The binder covers a patch of helices and loops on an ankyrin repeat-containing protein from Rubrimonas cliftonensis, where exposed hydrophobic side chains lie among charged ones.

Target: MRSKIFDMIEAGDLARLRVAVTTTGALESRNAIGWTPLIKAVSEDRHEIVSFLVDAGADRGARDDLDLTALDHAVSDARSKAMIDRLTR

Starting design, a 77-residue minibinder: MSRAEREAAMRRLLRVIAKDIEALQKLERRLKELERRPGELTPEEREEYEDKSFSFDELQEKVRKRAERYEELARQQ

Co-folded model of the target and the binder:
């Protein structure tokens, strides 16, 4: 079964995401290309979800199957300075 | 953005796009392999197919957007 955490991030559904992270421990799940929830949130430009995942202890150094981190994706996708700062602090 | 910073960003984008294309090719090969199977896929194989199909479409759109960003930076030169 495909992890529902990625669907919640795509939808921007922070309320369901909070519940899923606290009840399932899916914080470091990986999709078919090795994206973590944090990488997915950056990809979807979901600043609130990025902040939530970082506060929840998401591994900012996790690398996808292409050896890219969430910060690498944020820079490549020209995400806001606020998001980039959140990924480095 | 300075000329040097723009050129560095453009080089980074090309490297990442190249990695994206490699991943797309890998996904495509596996998806075609599953499509050629006689008979029904197992539940695990069906889930793999659905997950990889979704990721393929997602990554293809990512490549398109990164290529647009590259062109935008090139126009600023």
């Amino acid at each position: 079964m495909r992890s529902k955490i990625f669907d919640m991030i795509e939808a921007g559904d922070l309320a369901r995401l909070r519940v899923a992270v606290t009840t399932t421990g899916a914080l470091e799940s990986r999709n078919a290309i090795g994206w973590t929830p944090l990488i997915k949130a950056v990809s979807e430009d979901r600043h609130e979800i990025v902040s939530f995942l970082v506060d929840a202890g998401a591994d900012r150094g996790a690398r996808d199957d292409l050896d890219l981190t969430a910060l690498d994706h944020a820079v490549s996708d020209a995400r806001s300075k606020a998001m980039i700062d959140r990924l480095t602090r | 953005m300075s000329r040097a910073e723009r050129e560095a960003a453009m080089r980074r984008l090309l490297r990442v796009i190249a990695k994206d294309i490699e991943a797309l090719q890998k996904l495509e090969r596996r998806l075609k392999e599953l499509e050629r199977r006689p008979g029904e896929l197992t539940p695990e194989e069906r889930e793999e197919y659905e997950d990889k199909s979704f990721s393929f479409d997602e990554l293809q759109e990512k490549v398109r957007k990164r290529a647009e960003r590259y062109e935008e930076l090139a126009r600023q030169q």

The binder's first helix touches target Ile33, Leu66 and Val75. Its second runs from target Arg2, past Trp35 and Lys40, to Asp77. Every structure and binding outcome here comes from computation, and nothing has been measured. Each variant is made from the best design so far and compared with it.

## Positions 50 and 58

Binder Glu50 has no steady target contact, while Glu58 rests on target Trp35 and pairs with Lys40. Should Glu50→Asp with Glu58→Met go into affinity maturation? No, predicted binding falls sharply, and no reliable complex emerges. Losing the salt bridge is a plausible cause, though neither substitution is tested alone.

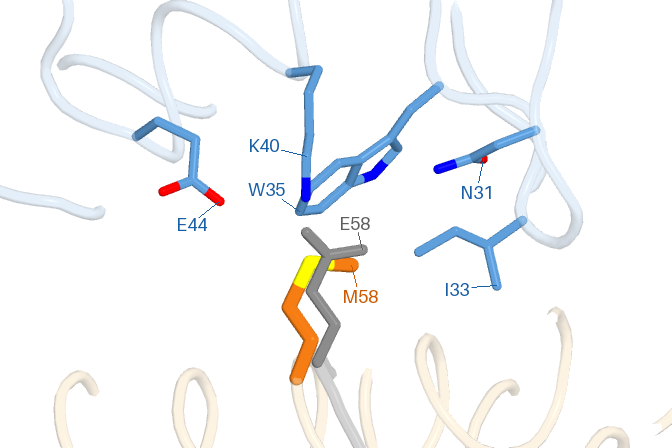
Glu58→Met near target Trp35, Lys40 and Glu44, with the old side chain gray, the new one orange and target residues blue. Here and below, any dashes link polar atoms that lie close in one sampled model; the description keeps to bonds found in a majority of the models.

## Position 58

Glu58→Asp shortens the acid that meets target Trp35 and Lys40. Does this variant lose affinity? No, predicted affinity is about the same. Aspartate keeps both contacts, and binder Asp51 and Lys52 gain contact with target Ala32, but the acid now lies near target Glu10 as well as Glu44. The starting design stays.

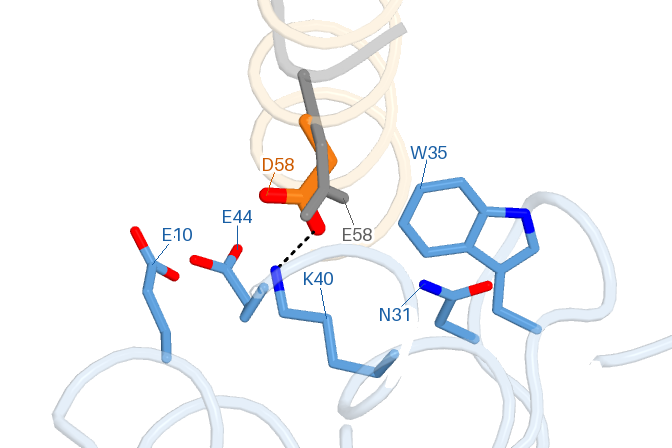
Glu58→Asp with target Glu10, Trp35, Lys40 and Glu44.

## Positions 27 and 55

Binder Leu27 and Ser55 both lie against target Ile33. Would Leu27→Trp with Ser55→Val help or hurt? They hurt predicted binding badly, leaving its geometry uncertain. Both add bulk, which may crowd this target loop.

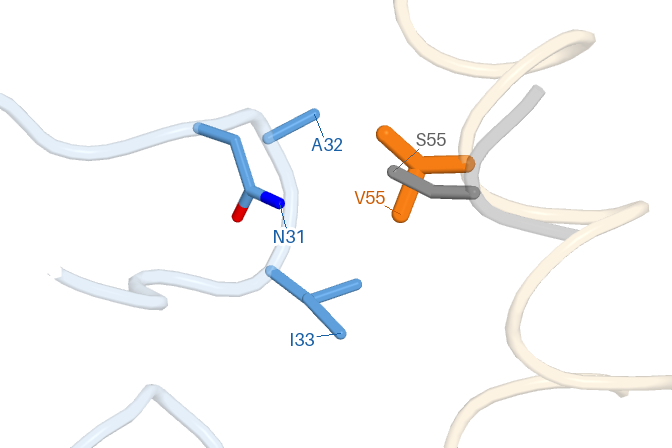
Ser55→Val beside target Asn31, Ala32 and Ile33.

## Position 19

Binder Lys19 lies against target Leu66 and hydrogen-bonds to its backbone. Is Lys19→Tyr good or bad for binding? Very bad in the prediction, which finds no dependable placement. A rigid ring probably cannot follow the flexible lysine's path along the loop.

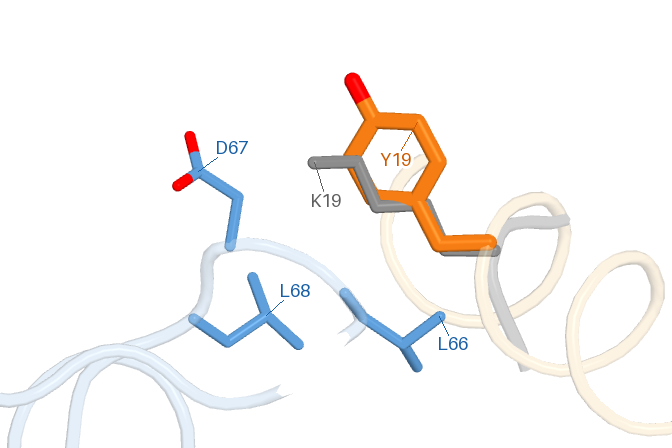
Lys19→Tyr near target Leu66, Asp67 and Leu68.

## Position 52

Binder Lys52 only grazes target Ala32. Is a colleague right to expect poorer binding from Lys52→Leu? Yes, predicted binding is weaker. Leucine also just brushes Ala32, and binder Ser55 loses its contact with target Ile33, suggesting a small shift with no compensating packing.

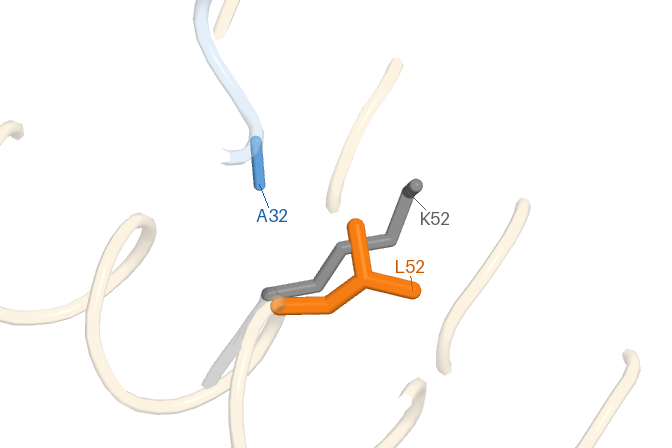
Lys52→Leu beside target Ala32.

## Positions 27 and 54

Binder Leu27 contacts target Ile33, and Phe54 skims target Glu10 and Lys40. Should Leu27→Pro with Phe54→His go forward? No, they are predicted to undermine binding severely, with no convincing complex. Proline may break the first helix, although histidine could also contribute.

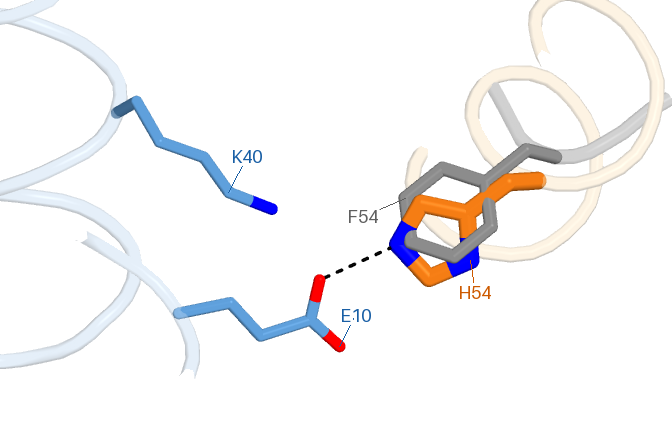
Phe54→His near target Glu10 and Lys40.

## Positions 65 and 69

Binder Lys65 makes no steady target contact, and Arg69 hardly reaches target Ala78. Does the variant with Lys65→Arg and Arg69→Tyr lose affinity? No, it gains predicted affinity and becomes the best design so far. Tyr69 settles against Ala78, while Arg65 finds no steady partner and binder Glu47 loses a hydrogen bond to target Arg2. The ring's packing may explain the gain, but its effect is not isolated.

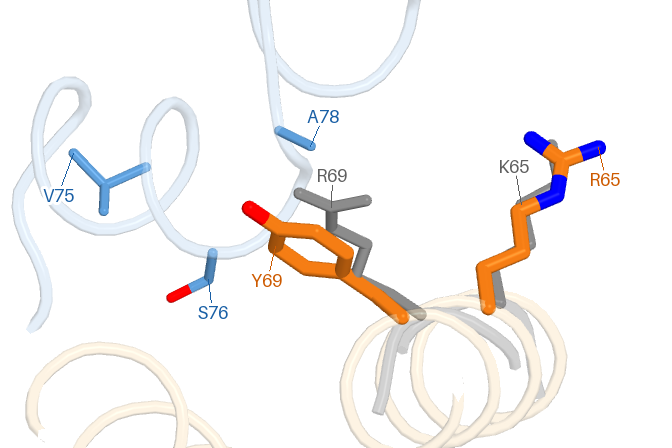
Arg69→Tyr and Lys65→Arg with target Val75, Ser76 and Ala78.

## Positions 26 and 58

Binder Lys26 has no steady target partner, and Glu58 meets target Trp35 and Lys40. Would Lys26→Arg with Glu58→Asp help or hurt? They help predicted binding, and both are carried forward. Arg26 grazes target Leu66, Asp58 keeps the old contacts, and binder Asp51 gains packing on target Asn31 and a hydrogen bond to the Ala32 backbone. The shorter acid may let the helix sit closer, but it was neutral alone in the starting design, so credit stays with the pair.

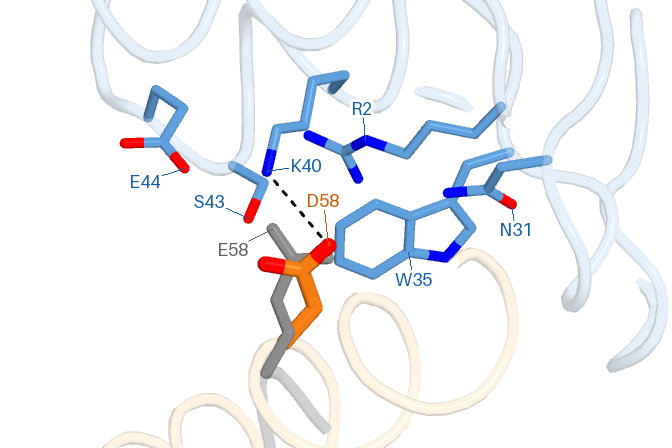
Glu58→Asp with target Trp35, Lys40, Ser43 and Glu44.

## Positions 51 and 66

Binder Asp51 engages target Arg2, Asn31 and Ala32, while binder Arg66 engages target His73, Ser76 and Asp77. Are Asp51→Ala and Arg66→Ser good or bad for binding? Bad, by a wide predicted margin. Both short replacements make only glancing contact, and binder Lys19 and Lys62 lose contacts too. Removing polar anchors at both ends probably loosens the second helix.

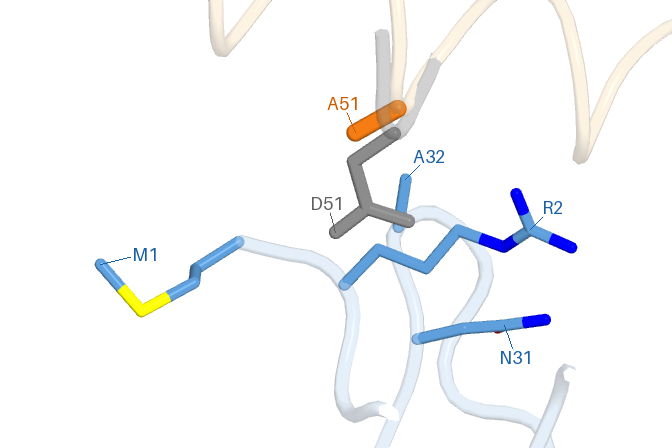
Asp51→Ala near target Arg2, Asn31 and Ala32.

## Positions 13 and 27

Binder Leu13 rests on target Ser76, and Leu27 on target Ile33. Is it true that Leu13→Ala with Leu27→Pro binds more poorly? Yes, far more poorly in the prediction, which yields no trustworthy arrangement. Lost packing, a disrupted helix or both could be responsible.

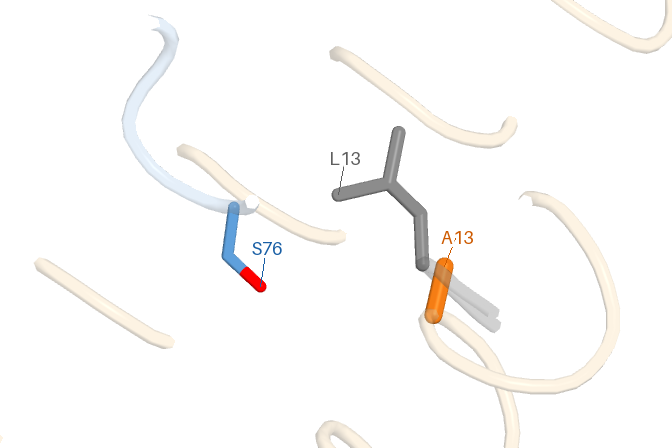
Leu13→Ala beside target Ser76.

## Positions 58 and 59

Binder Asp58 meets target Trp35 and Lys40, and Leu59 lies against target Ile33. Should Asp58→Glu with Leu59→Glu enter affinity maturation? No, predicted binding drops steeply. Neither glutamate holds a target contact, and binder Asp51 lets go of target Asn31 and Ala32. Earlier designs tolerate Glu58, so the likelier cause is a charge placed against hydrophobic Ile33.

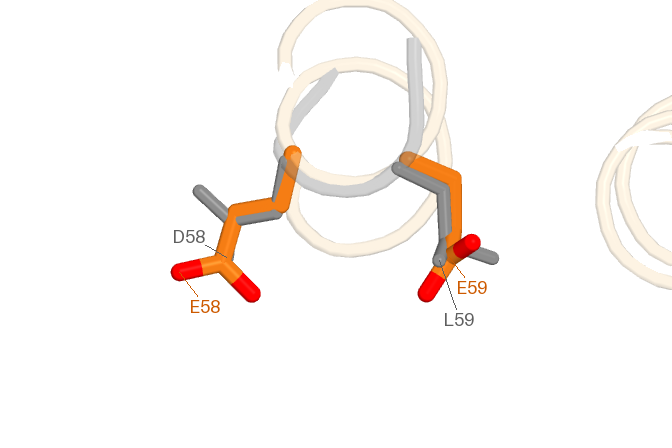
Asp58→Glu and Leu59→Glu, with the old binder laid onto the new pose and no target residue close enough to draw.

## Position 27

Leu27→Gln puts a polar side chain where leucine touches target Ile33. Does this variant lose affinity? Yes, predicted affinity falls. Glutamine only brushes target Ala32 and Ile33, and binder Asp51 loses target Asn31, although binder Arg12 gains a salt bridge to target Asp72. Ile33 appears to prefer leucine's hydrophobic surface.

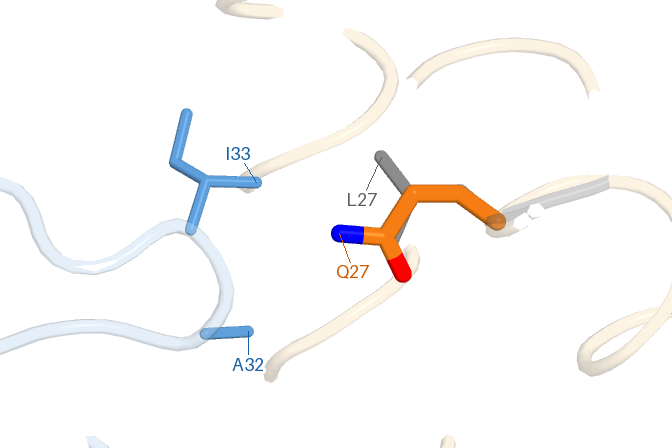
Leu27→Gln beside target Ala32 and Ile33.

## Positions 51 and 65

Binder Asp51 holds target Arg2, Asn31 and Ala32, and in the best design so far Arg65 contacts target Asp77 and hydrogen-bonds to its backbone. Would Asp51→Ser with Arg65→Glu help or hurt? They hurt greatly in the prediction. Ser51 scarcely reaches Ala32, Glu65 has no steady partner, and binder Leu13 and Arg66 stop packing on target Ser76. Serine may be too short, and Asp77 may repel the glutamate.

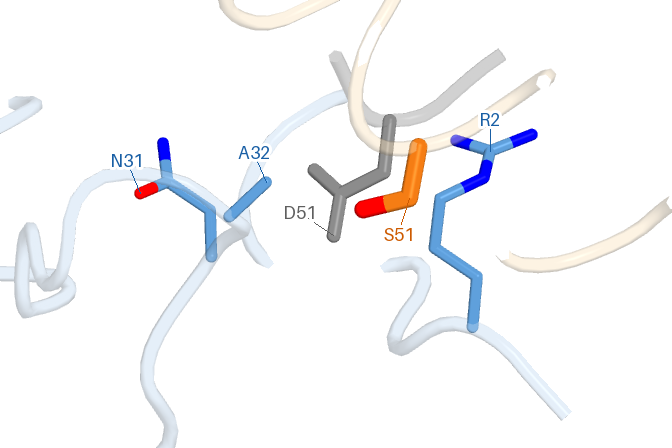
Asp51→Ser near target Arg2, Asn31 and Ala32.

## Positions 20 and 51

Binder Asp20 grazes target Leu66, while Asp51 fits against target Arg2, Asn31 and Ala32. Are Asp20→Tyr and Asp51→His good or bad for binding? Very bad, according to a prediction that cannot place the binder reliably. Either ring may be too bulky, and histidine also removes the negative charge beside Arg2.

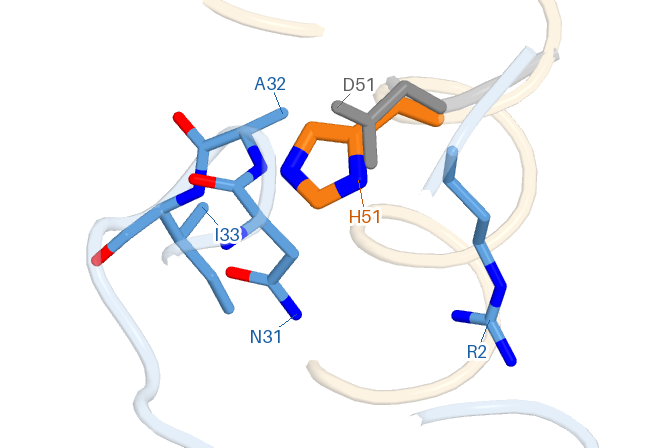
Asp51→His near target Arg2, Asn31, Ala32 and Ile33, with the variant laid onto the earlier design's pose.

## Positions 12 and 55

Binder Arg12 now only skims target Val75, and Ser55 sits against target Ile33. Is a colleague right that Arg12→Asn with Ser55→Met binds more poorly? Yes, predicted binding is much weaker, with no well-defined complex. Crowding at position 55 would fit the earlier valine variant too, but both include a second substitution.

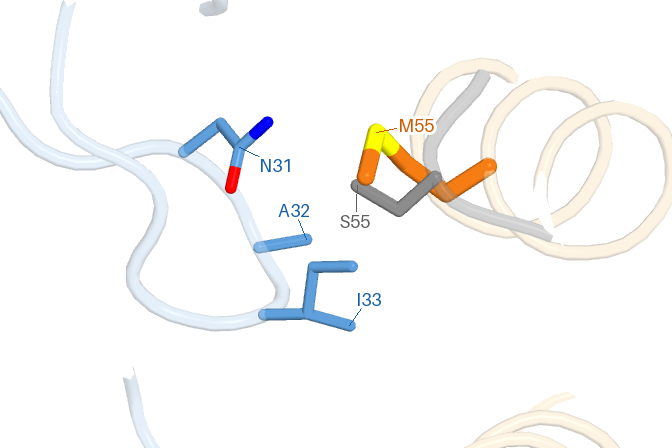
Ser55→Met beside target Asn31, Ala32 and Ile33.

## Position 61

Binder Glu61 has no steady target contact. Should Glu61→Arg go into affinity maturation? Yes, it is predicted to strengthen binding and is carried forward. Arginine forms salt bridges with target Glu10 and Glu44, and binder Ser55 gains a hydrogen bond to the target Ala32 backbone. Pairing with these acids apparently outweighs the nearby positive charge of target Lys40.

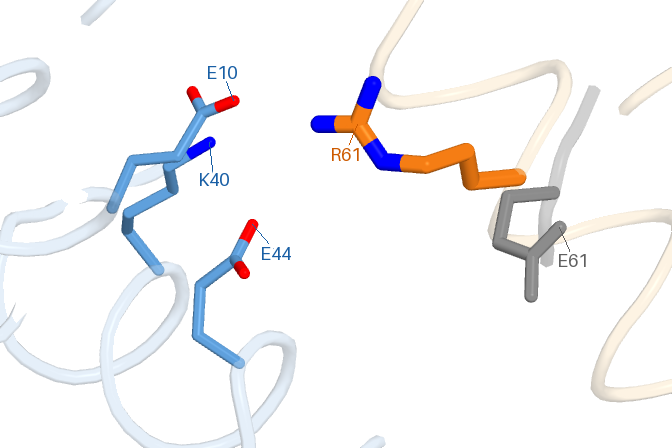
Glu61→Arg with target Glu10, Lys40 and Glu44.

## Position 13

Leu13→Ala, now on its own, trims the side chain resting on target Ser76. Does this variant lose affinity? Yes, the predicted loss is large. Alanine makes no steady target contact. Leucine may also brace the binder's own helices, which could explain why so small a contact matters.

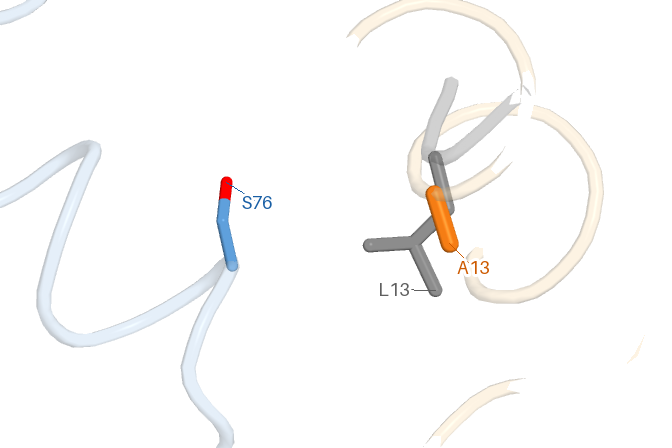
Leu13→Ala next to target Ser76.

## Position 77

Binder Gln77 ends the chain, with no steady target contact. Would Gln77→Leu help or hurt? Neither, really, as predicted binding is comparable. Leucine finds no partner either, probably being too far away, and is not kept.

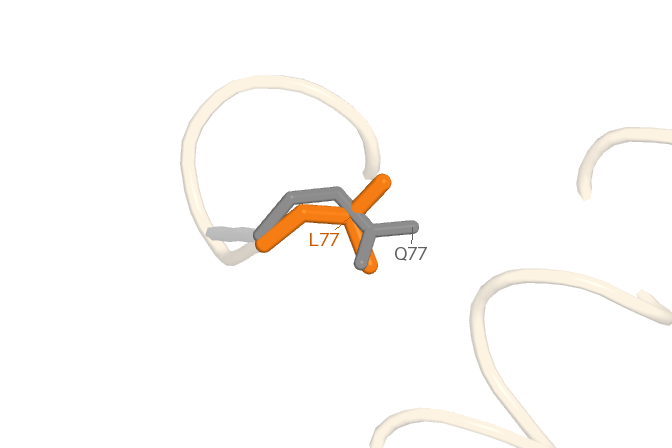
Gln77→Leu, with no target residue close enough to draw.

## Position 40

Binder Glu40 lies in a loop and has no steady target contact. Is Glu40→Ser good or bad for binding? Neither, since predicted binding hardly changes. Serine likewise stays clear of the target, which probably explains the result, and is not kept.

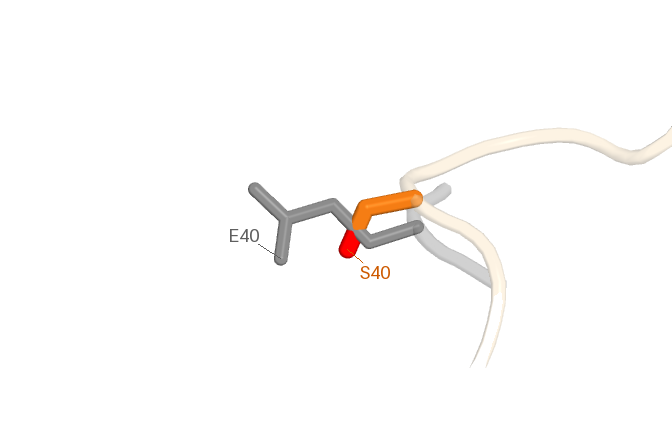
Glu40→Ser, with no target residue near enough to show.

## What this target wants

The best design overall carries Lys26→Arg, Glu58→Asp, Glu61→Arg, Lys65→Arg and Arg69→Tyr. It has a confidently modelled interface and is predicted to bind far better than the starting design.

Final design: MSRAEREAAMRRLLRVIAKDIEALQRLERRLKELERRPGELTPEEREEYEDKSFSFDDLQRKVRRRAEYYEELARQQ

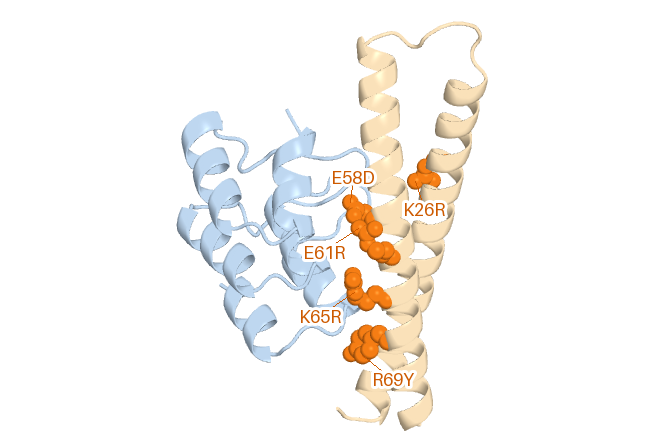
The whole final complex, with the target pale blue, the binder pale orange and side chains that differ from the start as orange spheres.

The predictions favor a second helix that matches the target's charges. This means an acid at binder position 58 for target Lys40 and Trp35, arginine at 61 for target Glu10 and Glu44, and basic residues at 62, 65 and 66 around target Ser76 and Asp77. At one end, they favor binder Asp51 and a small Ser55 against the target's Asn31–Ile33 loop, and at the other, binder Tyr69 on target Ala78. Support for positions 51, 55, 65, 66 and 69 comes from paired substitutions, and for 62 from contacts alone.

Single substitutions support keeping binder Leu13 by target Ser76, Lys19 by target Leu66, Leu27 by target Ile33 and Lys52 by target Ala32. The predictions argue against shortening Leu13 or putting tyrosine at 19 and, less certainly, against extra bulk or charge beside Ile33 and proline in the first helix. The substitutions tried at binder positions 40 and 77 make little predicted difference.